Target, glutathione S-transferase from Triticinae: MAGGEELKLLGWWAPGVSPYVLRAQMALAVKGLSYDYLPEDRWSTSDLLIASNPVYKKVPVLIHNGRPVCESLLILEYLDDAVGLAGNGKPILPADPYSRAVARFWAAYVNDKLFPSCTGILKTTKQEERAGKMEETLSGLRHLEAVMAECSEGEAEAPFFGGDAIGFLDIALGCYLPWFEAAGRLAGLGPIIDPARTPKLAAWAERFSVAEPIKALLPGVDKLEEYITTALYPKWNIAVTGN
Starting binder, a 94-residue minibinder: SIFDKLEKFFEELGMDPEEQEELREAFKEFEEKMKKKGVSDKKIELAFKNILKVLKLKFKKSGQLSKEEISEIMDFAFYFLLDDNDDDFSDRRR

The predicted pose of the binder on its target:
């Protein structure tokens, strides 16, 4: 295709509810890439989604010049790798192979362990099970606190996991920030990312959330609480507590 | 019954008759769609209870429930109740 790049992002009809659609949107914004957002219908899965991701039939899907790229973390890597998607010239992943491997490790950890442990707090009403899931969550946050501490040591004192700019791990974790806040409110636990426990990570979360390309994308936490309680709690057989 | 709870909800909050009728229609439509898709009565009832609690909080905050607010909440519940693969966003397949 001559001339320009065609980018479309298949996403959810309610803005920002899916952290994985949000993750892709954050990466596109950080790279300064323009795209058409294509929301799914509220009542049906589109033929385009079925054709573009027949295996999982899930959003997000990035469509680049007619070719689909599935899975939010793979989309992030694709944006750095693809010819013609340099955008503002700032890569998301570090150039150093070891640093890339470390960033990918923590992104996988956040994706596969940390977030599920946090949502697991909400999937039970049994106090002991919730305490166990909370401890798993706090343990993961302490790991990320140590990673942030290493980034901020020395003369350069990097504000982000990506160094002086928002990078791969920042986006991989940062897309969950509204959900962490919603979960803390719904569980009655106060902030999940708490400055008393993880001060560097809490400061990072604040810096990330106010960054220009990120701030405009973040959903209202009240909206996420509504979604969780009306859609997810019934799927999990959880009743809303209180009056 | 679920609809008995809905009528008590109207009485408790003092909703105007037009708002009451819009909400009755929304709940009736929701139930019919869920049953046609095979959603269990237990899950439908739990969804109703949770939706009513959320709507009560919204009404207490603003004094009104807009058609758009009701529709959006029902759409959240309808869409995700039917899709087991989206229930905790761990549905990103490996």
């Amino acid at each position: 295709m001559a001339g320009g790049e065609e980018l479309k992002l298949l996403g959810w009809w309610a803005p920002g509810v899916s952290p994985y659609v949000l993750r892709a949107q954050m990466a596109l914004a950080v790279k300064g890439l323009s795209y058409d957002y294509l929301p799914e219908d509220r009542w049906s899965t589109s033929d385009l989604l079925i054709a573009s991701n027949p295996v999982y039939k899930k959003v997000p899907v990035l469509i680049h010049n007619g070719r689909p790229v599935c899975e939010s973390l793979l989309i992030l890597e694709y944006l750095d790798d693809a010819v013609g998607l340099a955008g503002n010239g700032k890569p998301i992943l570090p150039a150093d192979p070891y640093s890339r491997a470390v960033a990918r490790f923590w992104a996988a950890y956040v994706n596969d362990k940390l977030f599920p442990s946090c949502t697991g707090i909400l999937k039970t009403t049994k106090q002991e099970e919730r305490a166990g899931k909370m401890e798993e969550t706090l343990s993961g946050l302490r790991h990320l606190e140590a990673v942030m501490a290493e980034c901020s040591e020395g003369e350069a004192e990097a504000p982000f996991f990506g160094g002086d700019a928002i990078g791969f791990l920042d986006i991989a974790l940062g897309c969950y920030l509204p959900w962490f806040e919603a979960a803390g409110r719904l569980a009655g636990l106060g902030p999940i990312i708490d400055p008393a426990r993880t001060p560097k990570l809490a400061a990072w979360a604040e810096r990330f959330s106010v960054a220009e390309p990120i701030k405009a994308l973040l959903p209202g936490v009240d909206k996420l609480e509504e979604y969780i309680t009306t859609a997810l709690y019934p799927k999990w057989n959880i009743a809303v507590t209180g009056n | 019954s679920i609809f008995d709870k809905l009528e008590k909800f109207f009485e408790e909050l003092g909703m105007d008759p037009e708002e009451q009728e819009e909400l009755r229609e929304a709940f009736k439509e929701f139930e019919e769609k869920m049953k046609k898709k095979g959603v269990s009565d237990k899950k439908i009832e739990l969804a109703f209870k949770n939706i009513l609690k959320v709507l009560k909080l919204k009404f207490k905050k603003s004094g009104q429930l807009s058609k758009e607010e009701i529709s959006e909440i029902m759409d959240f519940a309808f869409y995700f109740l039917l899709d087991d693969n989206d229930d905790d966003f761990s549905d990103r397949r490996r």

The structures and the verdicts on binding below are all computed, the verdicts coming from a model's own reading of the interface; none has been measured.

## Trial 1: A47K + N50M

The variant carrying A47K + N50M, two mutations on the binder's third helix, was predicted to impair binding severely, so the starting design remained the template. In the template, A47 packed on the target's P234, while the N50 side chain hydrogen-bonded to the backbone of T229, I238 and V240. The variant had no reliable predicted placement, so its new contacts cannot be read. A likely factor is polarity: methionine cannot replace the hydrogen bonds of asparagine's amide. The two mutations were not separated.

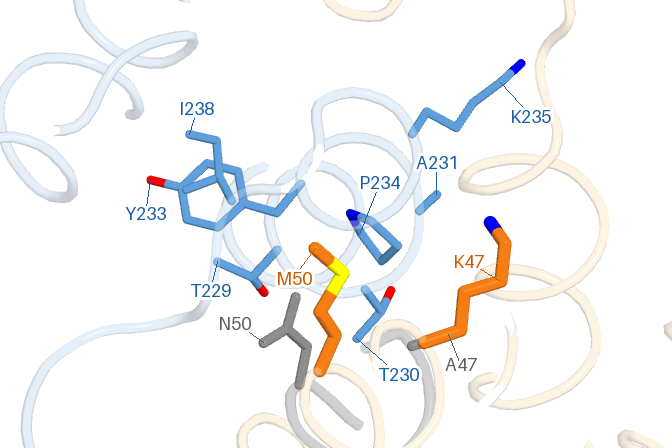
A47K and N50M (orange) over the original side chains (gray), laid onto the earlier design's pose, with target residues including T229, P234 and I238 in blue. These views use one predicted model apiece and draw its polar contacts as dashes; the text counts only contacts that most of the models share.

## Trial 2: Y79N + R93N

Y79N, on the fourth helix, and R93N, in the C-terminal loop, were together predicted to improve binding, and both were carried forward in a new template. N79 still packed on the target's W12, as Y79 had. R93 had packed on Y56; N93 lay only lightly against Y20, K58, V59 and P60. Charge may have helped, since asparagine puts no second positive charge beside the target's K58. The pair was tested only together, so neither mutation can claim the gain.

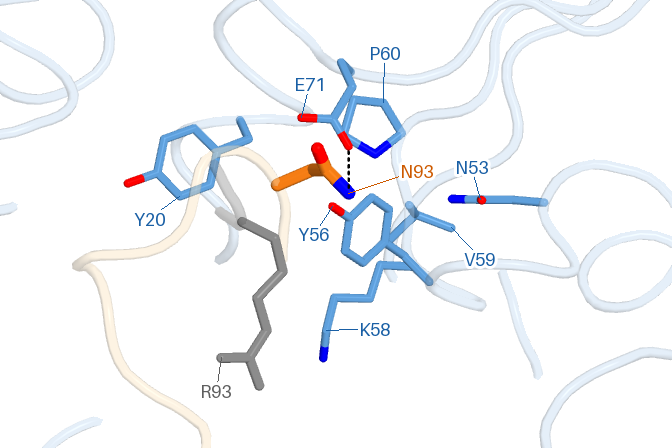
R93N, with the old binder laid onto the new pose, near target residues Y20, Y56, K58 and P60.

## Trial 3: D75L + F80I + S90D

With D75L and F80I on the fourth helix and S90D in the loop, the variant was computed to be neither favorable nor unfavorable, and the template stayed. L75 gave up D75's salt bridge with the target's R42 but still packed on W13, R42 and W43. F80 had packed on K235, whereas I80 made only slight contact with P234 and K235. Position 90 was marginal before and after. Perhaps leucine's nonpolar packing made up for the lost charge pair, though the three mutations were not separated.

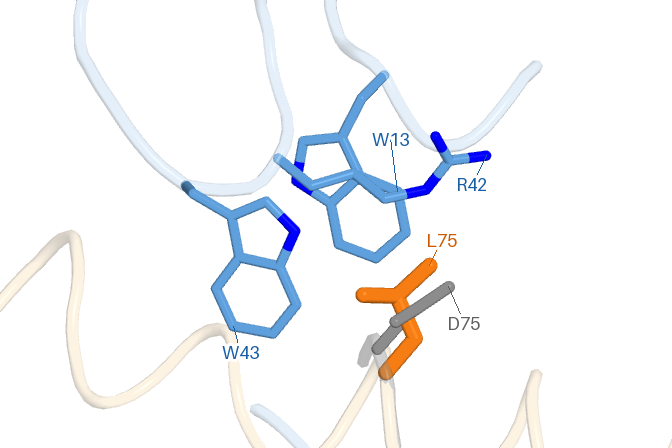
D75L beside target residues W13, R42 and W43.

## Trial 4: L46A + I73S + R94V

Combining L46A on helix 3, I73S on helix 4 and R94V in the loop was predicted to destabilize the complex severely; the template was kept. L46 had packed on the target's P234, N237, I238 and A239, and I73 on E226. R94 had packed on K58 despite their like charges. No dependable pose came back for the variant. Two of the mutations removed nonpolar bulk, which may have cost the interface packing, but the share of each is unknown.

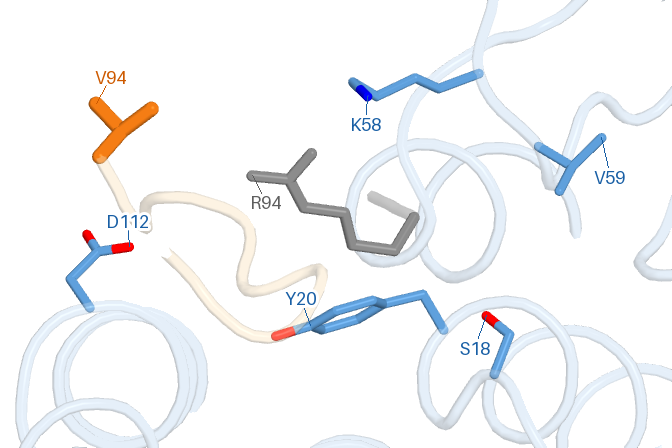
R94V, laid onto the earlier design's pose, near target residues Y20, K58, V59 and D112.

## Trial 5: E72K + A77K + R94A

E72K and A77K on helix 4, joined with R94A in the loop, were computed to be strongly unfavorable, leaving the template unchanged. E72 had formed a salt bridge with the target's K223, although it also sat near the like-charged E226. A77 had only grazed T230, and R94 had packed on K58. The variant's own contacts could not be placed with confidence. Charge offers a plausible reason: lysine at 72 would face K223 with a matching positive charge.

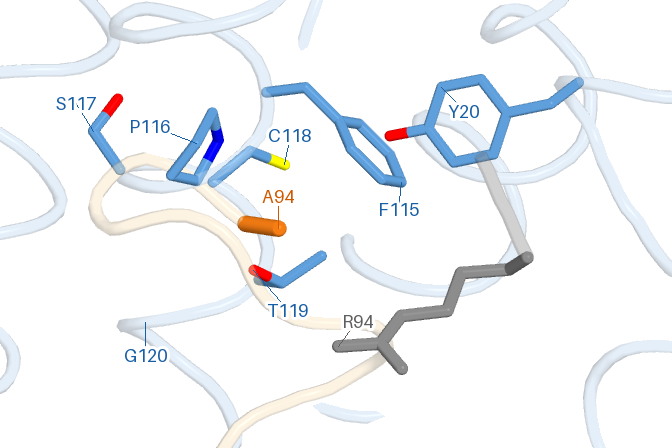
R94A, laid onto the earlier design's pose, with target residues including Y20, F115 and T119.

## Trial 6: D87S + F89W

D87S + F89W, both in the C-terminal loop, left predicted binding essentially unchanged, and the template stood. S87 kept only a faint contact with the target's K235, where D87 had made a salt bridge. F89 had packed on F115, T119, W179, I228, L232 and W236; W89 kept W179 and L232 but otherwise turned to V17, S18, P19 and Y227. Exchanging one large aromatic side chain for another may have preserved enough packing to hold the balance.

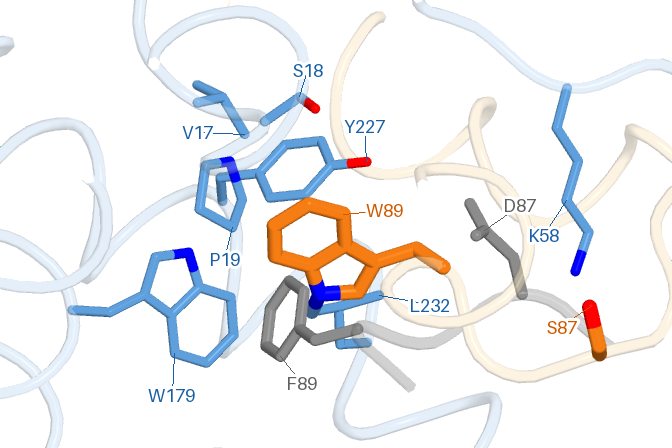
F89W and D87S, with the old binder laid onto the new pose, near target residues V17, W179, Y227 and L232.

## Trial 7: K58R + L82M

K58R on helix 3 and L82M on helix 4 were computed to make no real difference, so neither was adopted. R58 preserved the salt bridge with the target's E226, though it also came near the like-charged K223. M82 packed on W43 and S44, just as L82 had. Elsewhere, F89 gained packing on W12 and N50 lost it on A239. Both mutations kept the general character of the side chain, positive in one case and nonpolar in the other, which fits the flat result.

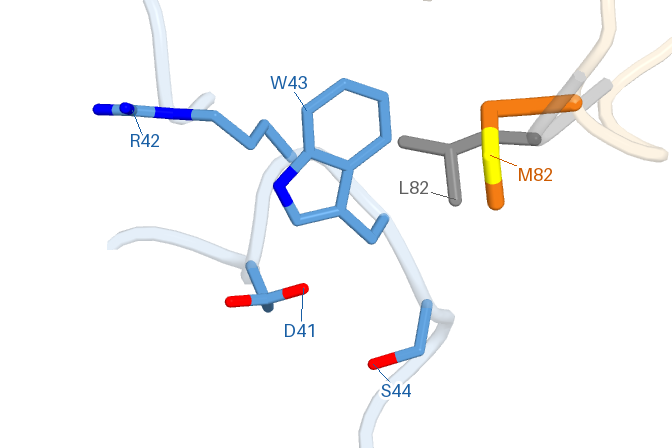
L82M beside target residues D41, R42, W43 and S44.

## Trial 8: K43L + A77V + R94L

The variant with K43L on helix 3, A77V on helix 4 and R94L in the loop was predicted to impair binding severely, and the template was retained. K43 had only lightly touched the target's P234, K235 and N237; A77 had grazed T230; R94 had packed on K58. The variant had no trustworthy pose. Contacts this modest do not explain so large a predicted loss, and the mutations were not tested apart.

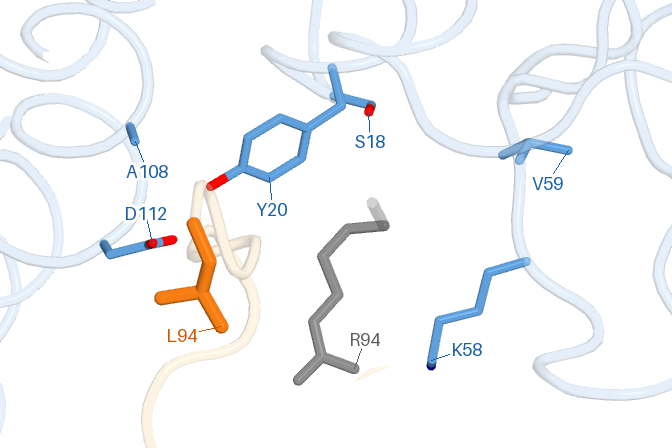
R94L, laid onto the earlier design's pose, near target residues S18, Y20, K58 and D112.

## Trial 9: A47L + N50T + F76V

A47L and N50T on helix 3, with F76V on helix 4, were predicted to destabilize the complex severely. The template did not change. A47 had packed on the target's P234, and N50 had hydrogen-bonded to the backbone of I238 and V240. F76 had packed on W13, K223, E226 and Y227. Again the variant could not be placed reliably. Valine is smaller than phenylalanine and has no ring, so lost aromatic packing may have contributed, alongside whatever the other two mutations did.

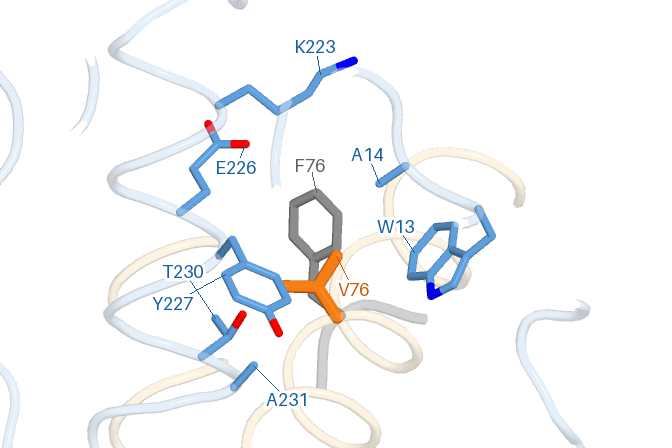
F76V, laid onto the earlier design's pose, near target residues W13, K223, E226 and Y227.

## Trial 10: D75E + F78K + F80Y

Three helix 4 mutations, D75E + F78K + F80Y, were together computed to be unfavorable, and none was kept. E75 lost the salt bridge with the target's R42 and packed only on W43. K78 still packed on W43, as F78 had. Y80 gained a good deal: packing on W12, Y227, A231 and L232, and a hydrogen bond to Y227. Those additions did not rescue the variant. One possible reason is that F78K put a charge where a nonpolar ring had met W43.

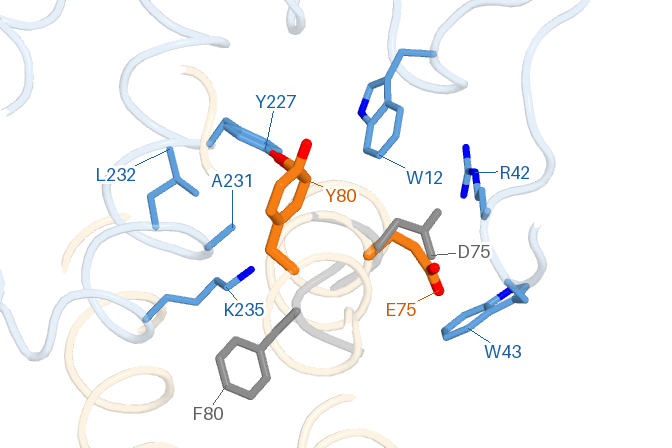
F80Y and D75E near target residues R42, W43, Y227, L232 and K235.

## Trial 11: D75G + F78M

D75G + F78M, again on helix 4, was predicted to improve binding, and both mutations entered the new template. G75 barely met the target's W13, R42 and W43, so D75's salt bridge with R42 was gone. The binder's S71, however, now hydrogen-bonded to R42, and F76 gained packing on A14. M78 still packed on W43. Methionine, being nonpolar and uncharged, probably suited that tryptophan, but the gain belongs to the pair.

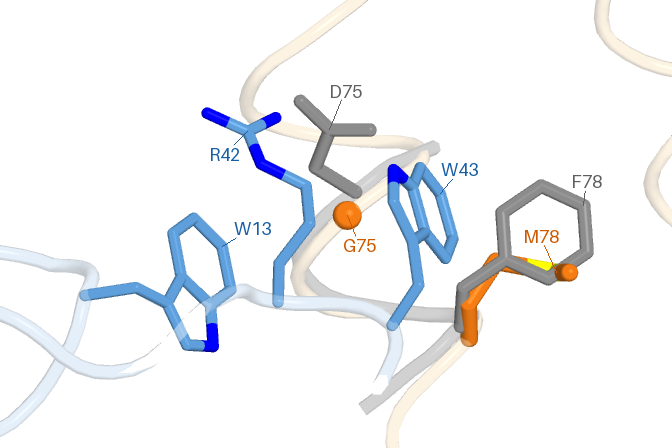
D75G and F78M beside target residues W13, R42 and W43.

## Trial 12: N79F + S90V

N79F on helix 4 with S90V in the loop was predicted to impair binding, so the template held. F79 packed on the target's W12 and Y227, more contact than N79 had made. V90, by contrast, lost S90's packing on P116. Nearby, F89 lost its backbone hydrogen bond to Y20, and R92 its packing on Y20. The lost loop contacts may have outweighed the added aromatic packing, though which mutation caused them is unclear.

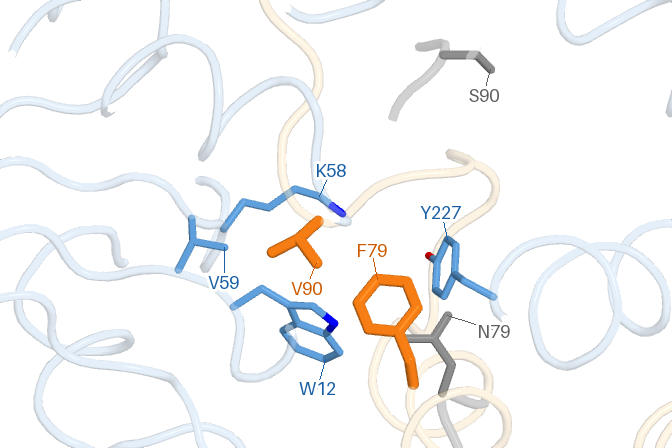
S90V and N79F, with the old binder laid onto the new pose, near target residues W12, K58, V59 and Y227.

## Trial 13: V54I + A77W

V54I on helix 3 and A77W on helix 4 were computed to be strongly unfavorable together; the template was unchanged. V54 had packed on the target's E226 and T230, and A77 had just reached T230. The variant's pose was too uncertain to show new contacts. Size is the likeliest problem, because tryptophan is far larger than alanine, whereas isoleucine is only slightly larger than valine. Without separate tests, that remains an inference.

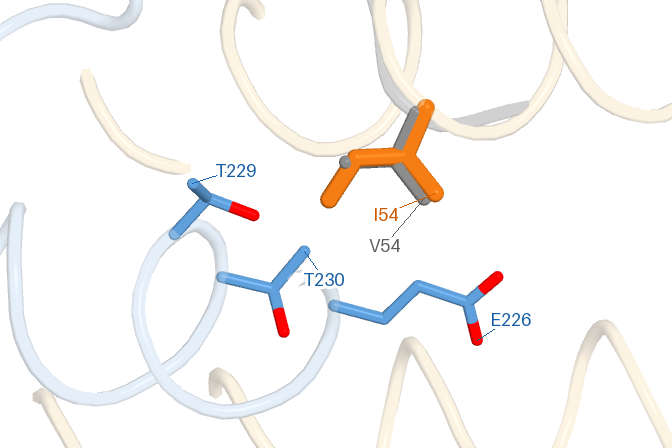
V54I, laid onto the earlier design's pose, beside target residues E226, T229 and T230.

## Trial 14: K53A + F80V + D91P

K53A on helix 3, F80V on helix 4 and D91P in the loop were together predicted to stabilize the complex, and all three passed into the new template. A53 lost K53's hydrogen bond to the backbone of the target's V240. V80 packed on Y227, A231, L232 and K235, where F80 had packed on P234 and K235. P91 only brushed K58. Elsewhere, the binder's E68 gained a salt bridge with R42, while K61 lost one with D222. The nonpolar fit of V80 against A231 and L232 may have helped.

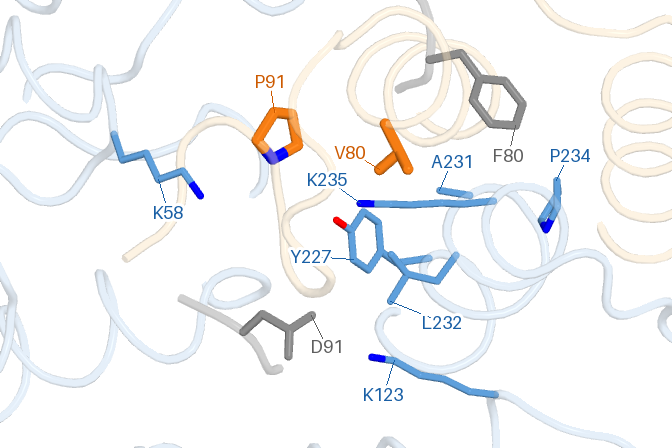
F80V and D91P near target residues K58, Y227, A231, L232 and K235.

## Trial 15: K43R + N50V + S90A

K43R and N50V on helix 3, plus S90A in the loop, were predicted to impair binding severely, and the template survived. R43 lost K43's hydrogen bond to the backbone of the target's K235. V50 packed on P234 but lost N50's hydrogen bonds to the backbone of T229, I238 and V240. L46 also lost its packing on P234, N237 and A239. Valine's side chain cannot hydrogen-bond, which probably mattered, although K43R may have added to the damage.

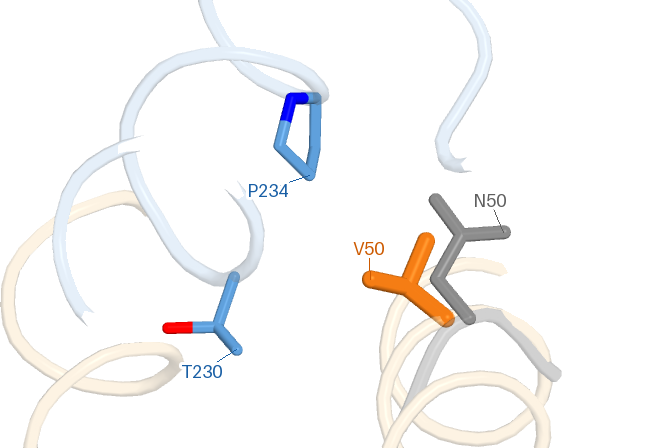
N50V, with the old binder laid onto the new pose, beside target residues T230 and P234.

## The best design

The best design was the template from Trial 14, carrying Y79N + R93N + D75G + F78M + K53A + F80V + D91P. It was predicted to bind far better than the start.

Final binder: SIFDKLEKFFEELGMDPEEQEELREAFKEFEEKMKKKGVSDKKIELAFKNILAVLKLKFKKSGQLSKEEISEIMGFAMNVLLDDNDDDFSPRNR

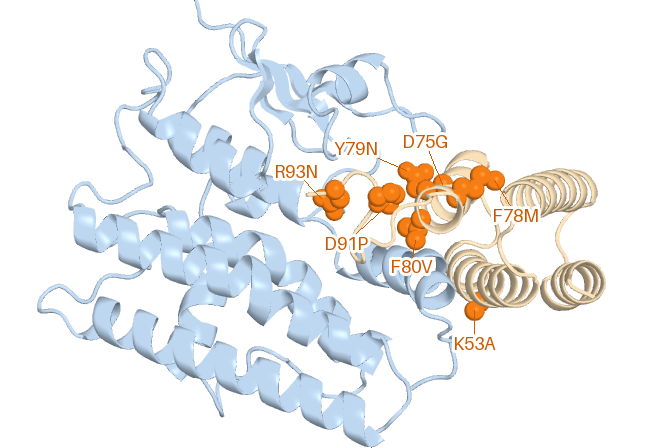
The whole final complex, with the target pale blue, the binder pale orange and the side chains that differ from the start shown as orange spheres.

## What this target wants from a binder

On helix 3, the predictions favor keeping N50, whose side chain hydrogen-bonds to the target's backbone at T229, I238 and V240. Methionine, threonine and valine there all appeared in severely impaired variants, always with other mutations. K43, L46 and A47 deserve similar caution, with the same doubt. A positive charge at 58 suits E226, and lysine and arginine served about equally.

On helix 4, the predictions favor a negative charge at 72 facing K223, an aromatic at 76 among W12, W13 and Y227, and a small residue at 77, where lysine, valine and tryptophan all accompanied severe losses. Position 78 wants a nonpolar side chain against W43, not lysine. Asparagine looks better than a large aromatic at 79, and valine served well at 80. The salt bridge from D75 to R42 proved dispensable.

In the loop, a large aromatic at 89 looks useful. R94 is best left alone: in the final model it pairs with E71, and all three of its replacements came in severely impaired variants, though never by themselves. Above all, avoid trading the hydrogen bonds of N50 for nonpolar contact, or placing a positive charge opposite K223.